# A nanobody against a bacterial DUF3574 protein

The binder covers two helices and their neighbouring loops on a bacterial DUF3574 domain-containing protein. A histidine and several prolines offer rings to pack against, amid glutamates, glutamines and arginines. The starting nanobody meets this surface with its framework and all three complementarity-determining regions (CDRs).

Target sequence: MRRLAPLFILWAIACSSVLYVREQCDTLYFGTARPDGTSVTDAEWRQFVREVIEPHVPGFTQWAAQGEWKGKSEATHIVQIVHSAREQPPIAQMIAEYKQRFAQESVLHVRSIVWLQVR

Starting nanobody: QVQLVESGGGLVQAGGSLRLSCAASGFTVSTWFLYWYRQAPGKEREWVAAIYPNDGITRYADSVKGRFTISRDNAKNTVYLQMNSLKPEDTAVYYCNVKNYTEDETVKTYWGQGTQVTVSA

A model of the two together, with the target as the first chain:
């Protein structure tokens, strides 16, 4: 019974233990404070999502947060996109659109490598 | 000067087909992001389809996937939306939209005036 644990069985077990796929996770932090003292409204944000994000990204997760920088707090919309390296969303274009629509100087973009499994 | 002229709208029965055209001038369609949007009465305007510059990657809203096809004809400088298996819910004004993202992060965007599509039950 122990003489030939078939190398294929051990190999198959080792291969099945690598069930996670390596992908990219792009997280975008859209600050809502404007230079003129106004804020990006929820309606303006929903319009941006429908017109700019949805045409460029097949799936994403978003949530609201508060950003803190040098003692100032700012409501922030966070968009997280998990994708393969082959399916690069046009992130620079979405950032450029946000900056132009809402007079923003920058959008924080964090890219991470993730190992994921859809169960 | 960028101009967009939509055409091809009309009245069609459910299950029918239409092809919308967006004739463009003032830029080359193959190098810009090209979109179709629609707005039904009493609703917000919604994205329908996109075709990306150069490689021509296409994307569709879930509500039209498998029924609608966006394409471009570079020789005619025209964007198309082929709409098959039309439903009454597809009744809307359809808009062509085009965008260019320049290296200085300026976004140039232009809208057509729209073409009406009416799908009868």
């Amino acid at each position: 019974m122990r003489r030939l644990a078939p190398l294929f069985i051990l190999w198959a077990i080792a291969c099945s233990s690598v069930l996670y796929v390596r992908e990219q996770c792009d997280t975008l932090y859209f600050g809502t404070a404007r230079p003129d003292g106004t804020s990006v409204t929820d309606a303006e944000w929903r319009q941006f999502v429908r017109e700019v994000i949805e045409p460029h990204v097949p799936g994403f997760t978003q949530w609201a947060a508060q950003g803190e920088w040098k003692g100032k707090s700012e409501a922030t919309h966070i968009v997280q996109i998990v994708h393969s390296a082959r399916e690069q969303p046009p992130i620079a274009q979405m950032i450029a659109e946000y900056k132009q629509r809402f007079a923003q100087e920058s959008v924080l973009h964090v890219r991470s490598i993730v190992w994921l499994q859809v169960r | 000067q960028v101009q967009l002229v939509e055409s091809g709208g009309g009245l069609v029965q459910a299950g029918g087909s239409l092809r919308l055209s967006c004739a463009a001038s003032g830029f080359t369609v193959s190098t810009w992001f090209l979109y179709w949007y629609r707005q039904a009465p009493g609703k917000e305007r919604e994205w329908v389809a996109a075709i990306y510059p150069n490689d021509g990657i296409t994307r569709y809203a879930d509500s039209v996937k498998g029924r609608f096809t966006i394409s471009r004809d570079n020789a005619k400088n025209t964007v198309y939306l082929q709409m098959n298996s039309l439903k009454p819910e597809d009744t809307a004004v359809y808009y062509c939209n085009v965008k260019n993202y320049t290296e200085d992060e300026t976004v140039k965007t232009y809208w057509g005036q729209g073409t009406q599509v009416t799908v009868s039950a």

All structures, and all verdicts on whether binding rises, falls or holds steady, are computed rather than measured. Numbering runs sequentially along each chain, without an antibody scheme. Each candidate changes nanobody residues in the template, the best design so far.

## 1. Tyr52 to Asn, Arg59 to Tyr, Tyr101 to Phe

Together, these changes are predicted to impair binding severely. In the template, CDR2 residues Tyr52 and Arg59 both lie against target His56, while Tyr101 in CDR3 hydrogen-bonds to target Glu97. The candidate cannot be placed reliably, and no single change can be blamed.

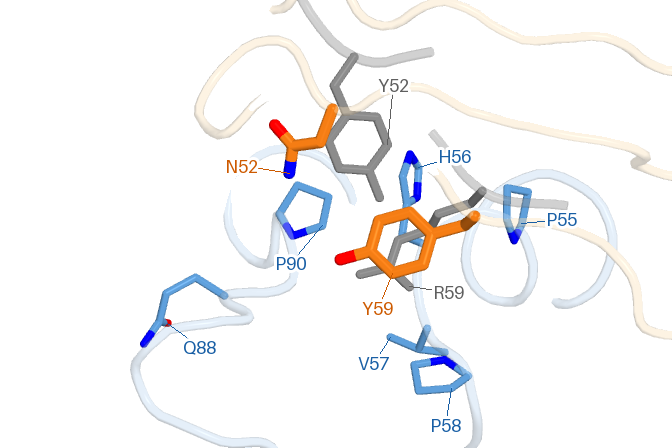
Arg59 to Tyr and Tyr52 to Asn, with old side chains gray, new ones orange, and target residues including His56, Pro58 and Pro90 blue. Throughout, dashed lines are the polar contacts of just the one model drawn; the text follows the consensus of the predictions, so the two can differ.

## 2. Glu105 to Tyr, Thr106 to Leu, Val107 to Ala

This CDR3 combination is predicted to impair binding greatly. Glu105 forms a salt bridge with target Lys99, Thr106 grazes target Gln100, and Val107 rests on the same helix. Losing charge or packing could matter, but no dependable complex emerges.

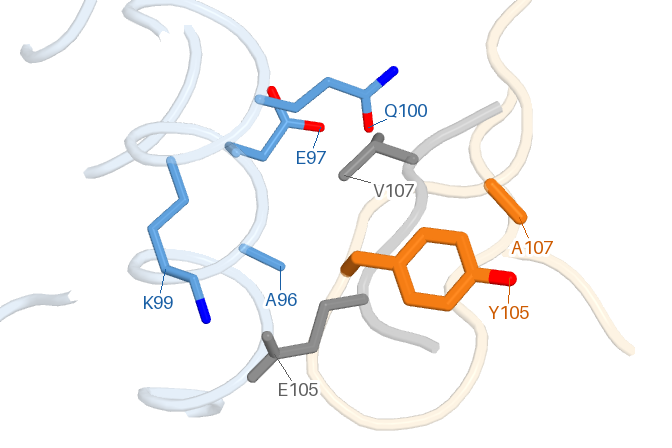
Val107 to Ala and Glu105 to Tyr beside target Ala96, Glu97, Lys99 and Gln100.

## 3. Tyr52 to Phe

Removing this hydroxyl is predicted to improve binding. The hydrogen bond to the backbone of target His56 disappears, but the ring still sits against target His56 and Pro90. Meanwhile, binder Tyr35 gains packing with that histidine, and binder Arg59 gains a hydrogen bond to the backbone of target Glu54. The ring appears to be the useful part. This candidate becomes the template.

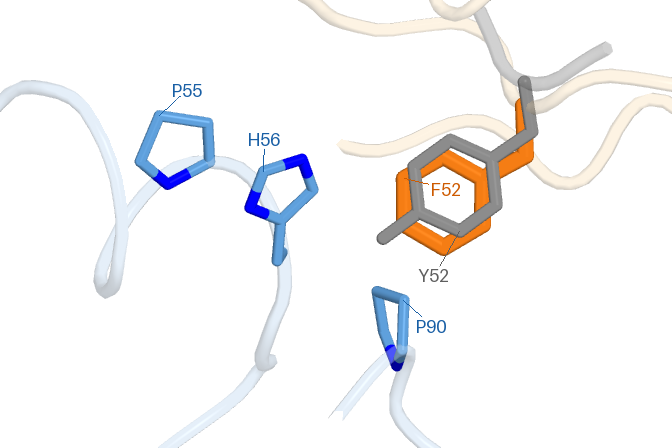
Tyr52 to Phe beside target Pro55, His56 and Pro90.

## 4. Phe52 to Lys

Lysine here is predicted to impair binding sharply. Flexible and charged, it finds no lasting contact where the ring meets target His56 and Pro90. New framework contacts, Tyr37 with target Glu51 and Glu44 with target Arg46, apparently cannot compensate.

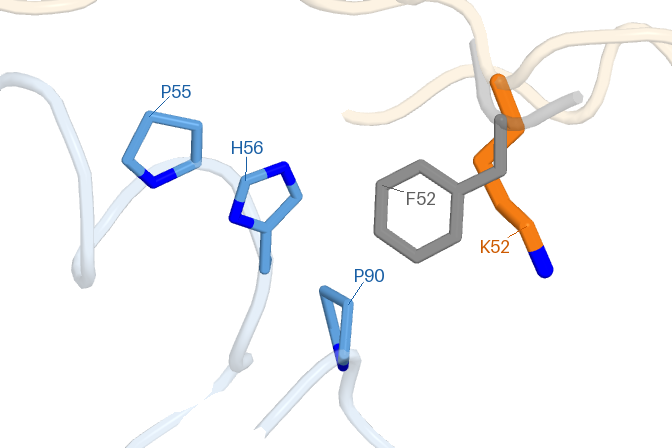
Phe52 to Lys beside target Pro55, His56 and Pro90.

## 5. Asn54 to Gly, Lys99 to Arg, Glu105 to Gly

Together, these changes are predicted to improve binding. In CDR3, Arg99 keeps the lysine's salt bridge to target Glu97 and remains near the like-charged target Arg101. It adds a hydrogen bond to the backbone of target Glu51, plausibly because arginine's broad tip can serve both helices. Binder Tyr37 also gains packing against Glu51.

Gly105 gives up the salt bridge to target Lys99 and only skims the helix, while position 54 in CDR2 has no lasting contact before or after. No change can be credited individually, and all three enter the template.

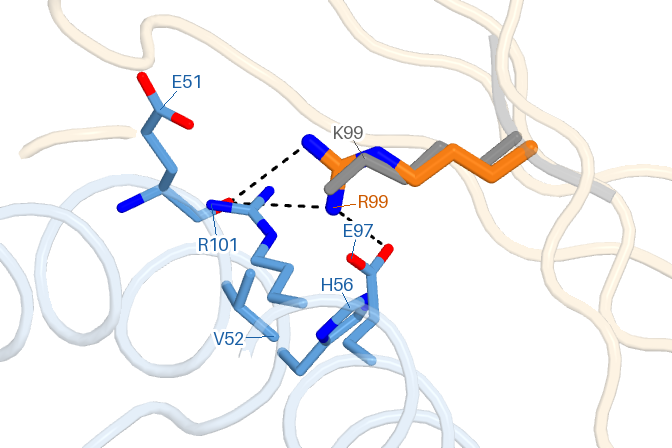
Lys99 to Arg among target Glu51, His56, Glu97 and Arg101.

## 6. Arg59 to Phe, Tyr101 to Thr, Val107 to Tyr

Severely impaired binding is predicted for this trio. Template Arg59 now hydrogen-bonds to the backbone of target Glu54, Pro55 and Val57, which a phenylalanine side chain cannot do. CDR3 also loses a ring at 101 and gains bulk at 107. Without a trustworthy complex, the cause stays open.

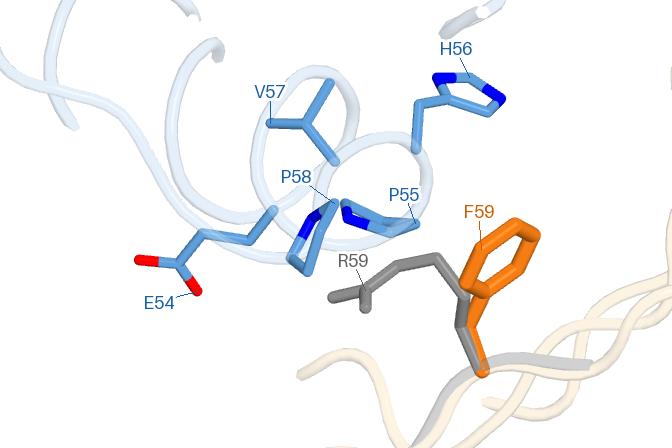
Arg59 to Phe, overlaid on the template's pose, along target Glu54 through Pro58.

## 7. Phe33 to Leu, Ala50 to Leu, Tyr101 to Phe

This set is predicted to impair binding greatly. Phe33 in CDR1 contacts target His56, Pro90 and Gln93, Ala50 in CDR2 brushes target Pro55, and Tyr101 bonds to target Glu97. The candidate's placement is uncertain, and the three effects cannot be separated here.

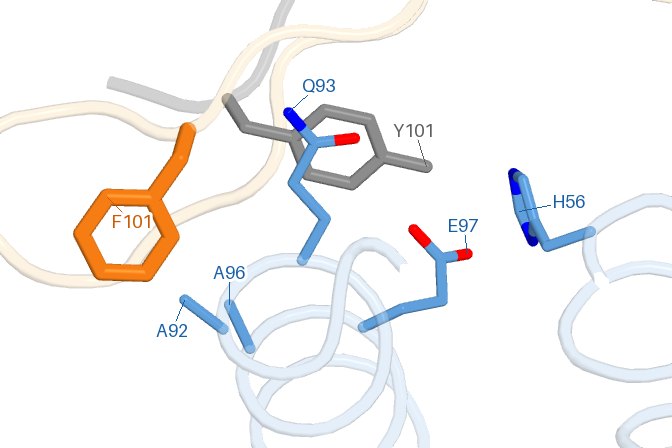
Tyr101 to Phe near target Ala92, Gln93, Ala96 and Glu97.

## 8. Phe33 to Leu

On its own, this change is predicted to impair binding severely. Leucine remains hydrophobic but lacks the flat face that Phe33 presents to target His56, Pro90 and Gln93. Shape probably matters, although no reliable complex shows how.

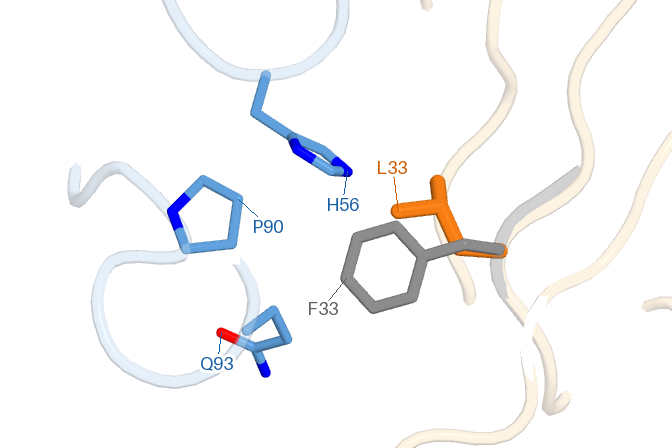
Phe33 to Leu, overlaid on the template's pose, near target His56, Pro90 and Gln93.

## 9. Phe52 to Ala

The prediction for alanine is greatly impaired binding. A methyl group probably cannot span target His56 and Pro90 as the ring does, and the modelled nanobody finds no convincing position.

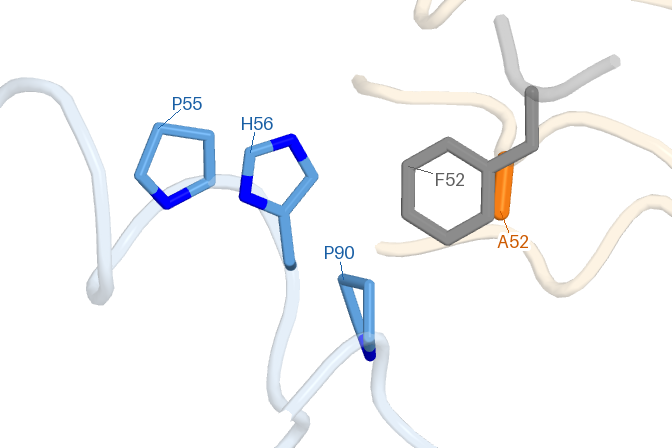
Phe52 to Ala beside target Pro55, His56 and Pro90.

## 10. Val107 to Thr

Swapping a methyl for a hydroxyl is predicted to impair binding sharply. Thr107 keeps the backbone hydrogen bond to target Gln100 and the contact with target Glu97, but loses valine's packing against target Ala96 and Gln100. Since the two side chains are similarly shaped, polarity is the likely cause.

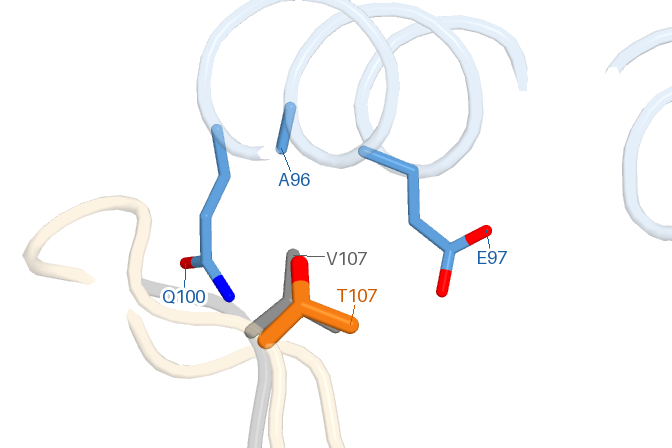
Val107 to Thr beside target Ala96, Glu97 and Gln100.

## 11. Tyr101 to Phe

Removing this hydroxyl is predicted to impair binding. The ring keeps target Gln93 and picks up Ala92 and Ala96 on that helix, but loses both packing and hydrogen bonding with target Glu97. Unlike the hydroxyl at binder position 52, this one seems valuable, perhaps because its partner is charged.

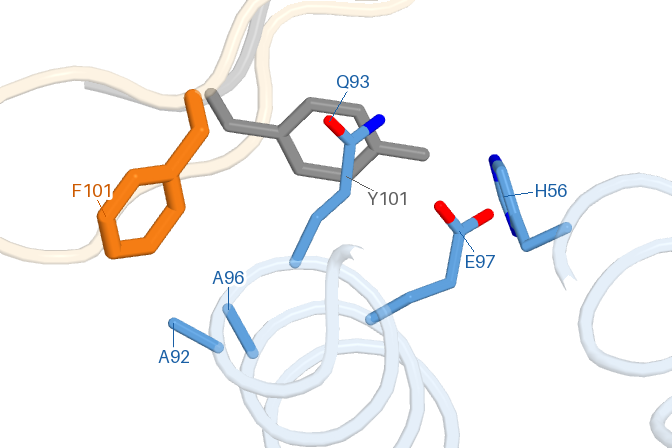
Tyr101 to Phe near target Ala92, Gln93, Ala96 and Glu97.

## 12. Tyr101 to Trp

Tryptophan is predicted to impair binding greatly. Of tyrosine's target partners, only Gln93 remains. The larger ring presumably cannot position its hydrogen-bond donor to reach target Glu97.

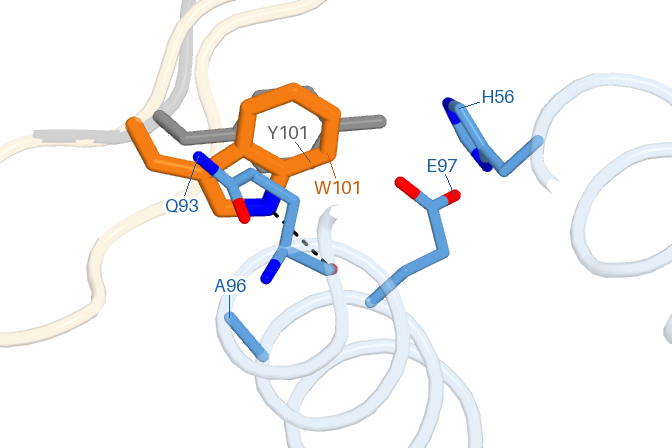
Tyr101 to Trp near target His56, Gln93, Ala96 and Glu97.

## 13. Arg59 to Leu

With leucine here, predicted binding is severely impaired. Arginine lies along target His56, Val57 and Pro58 while hydrogen-bonding to the nearby backbone. Leucine is shorter and has no side-chain donors, a plausible explanation, though its own contacts are unresolved.

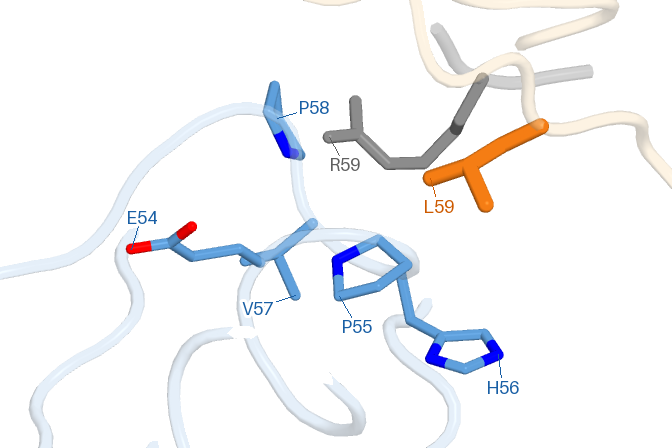
Arg59 to Leu along target Glu54 through Pro58.

## 14. Phe52 to Ser

Serine is predicted to impair binding greatly. No dependable complex results, and a small polar group seems no better than alanine or lysine at replacing the ring against target His56 and Pro90.

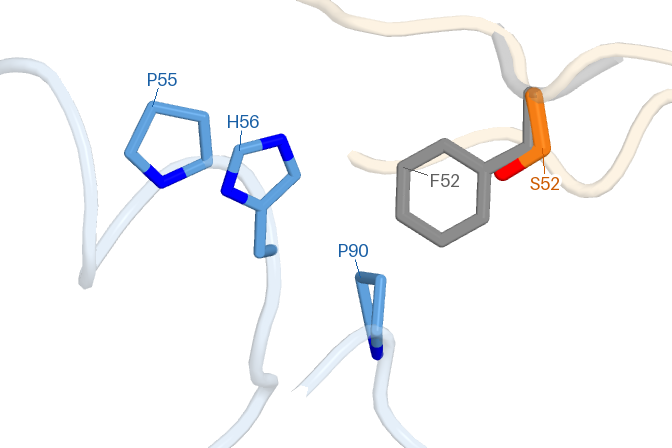
Phe52 to Ser, overlaid on the template's pose, beside target Pro55, His56 and Pro90.

## 15. Val107 to Met

A large impairment of binding is predicted for methionine. It is nonpolar but long, so it may not fit where compact valine meets target Ala96, Glu97 and Gln100. The modelled complex is too uncertain to confirm this.

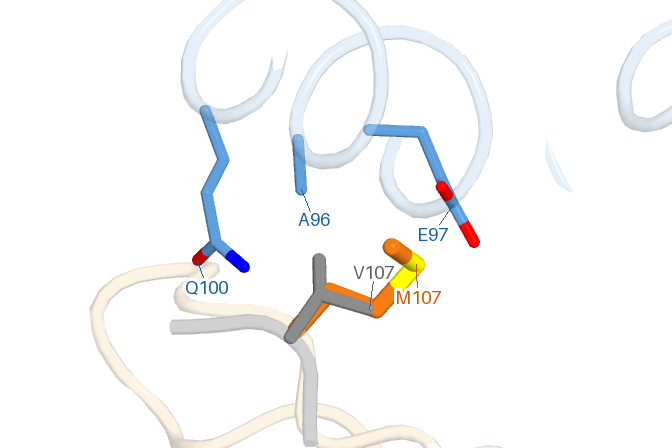
Val107 to Met, overlaid on the template's pose, beside target Ala96, Glu97 and Gln100.

## 16. Gly105 to Ser, Thr106 to Pro, Thr109 to Lys

These CDR3 changes are predicted to impair binding. Ser105 loses glycine's faint contacts, and Pro106 still grazes target Gln100. Position 109, previously unengaged, gains a salt bridge to target Glu97 but lies near the positive target Arg101, which binder Arg99 no longer approaches. Repulsion or a stiffer loop might offset the new bridge; the contacts do not settle it.

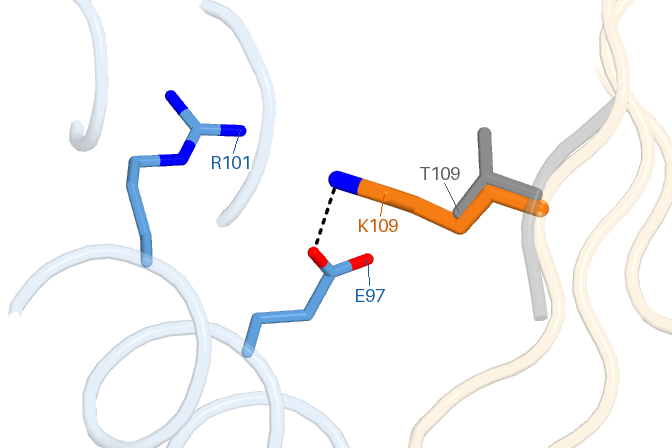
Thr109 to Lys near target Glu97 and Arg101.

## 17. Arg59 to Val, Thr106 to His, Val107 to His

This combination is predicted to impair binding severely. It removes the arginine that bonds to the target backbone and puts polar rings where threonine and valine meet target Gln100. Earlier single changes make positions 59 and 107 suspects, but the candidate cannot be placed reliably.

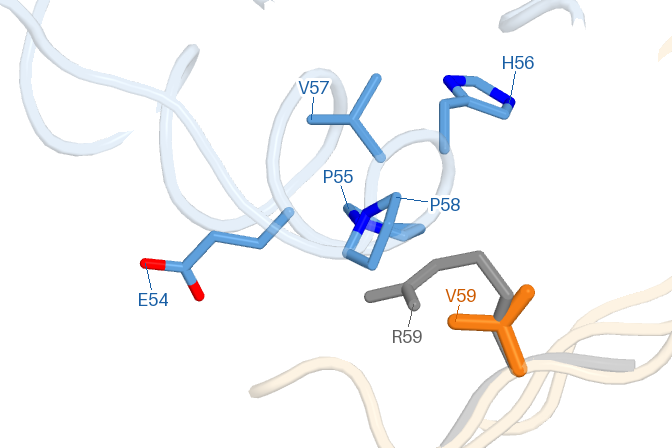
Arg59 to Val, overlaid on the template's pose, along target Glu54 through Pro58.

## What this target wants from a binder

The best design is candidate 5, predicted to bind far better than the start. It carries Tyr52 to Phe, Asn54 to Gly, Lys99 to Arg and Glu105 to Gly.

Final nanobody: QVQLVESGGGLVQAGGSLRLSCAASGFTVSTWFLYWYRQAPGKEREWVAAIFPGDGITRYADSVKGRFTISRDNAKNTVYLQMNSLKPEDTAVYYCNVRNYTEDGTVKTYWGQGTQVTVSA

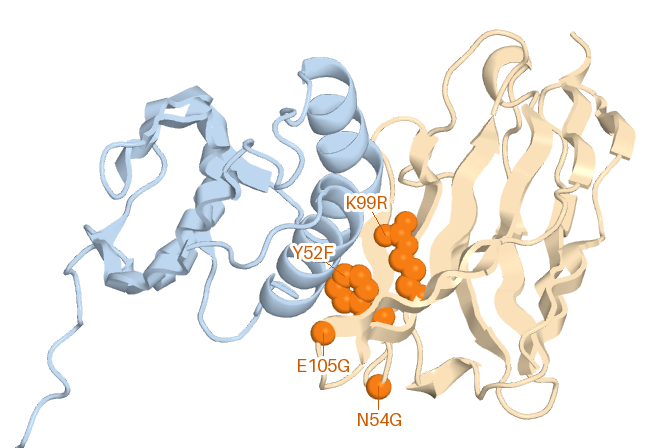
The final complex, with the target pale blue, the binder pale orange and side chains that differ from the start as orange spheres.

Around target His56 and Pro90, the predictions favor phenylalanines at binder positions 33 and 52, with Arg59 donating hydrogen bonds to the neighbouring target backbone. Along the helix bearing target Glu97, they favor binder Tyr101 with its hydroxyl and a compact, nonpolar Val107. Binder Arg99 links both helices, though its benefit is seen only alongside the two glycines. Binder Tyr35, Tyr37, Glu44 and Trp47 complete the modelled interface, but no candidate varies them.

The predictions argue against losing the rings at 33 and 52, a hydrophobic replacement at 59, phenylalanine or tryptophan at 101, and a polar or longer side chain at 107.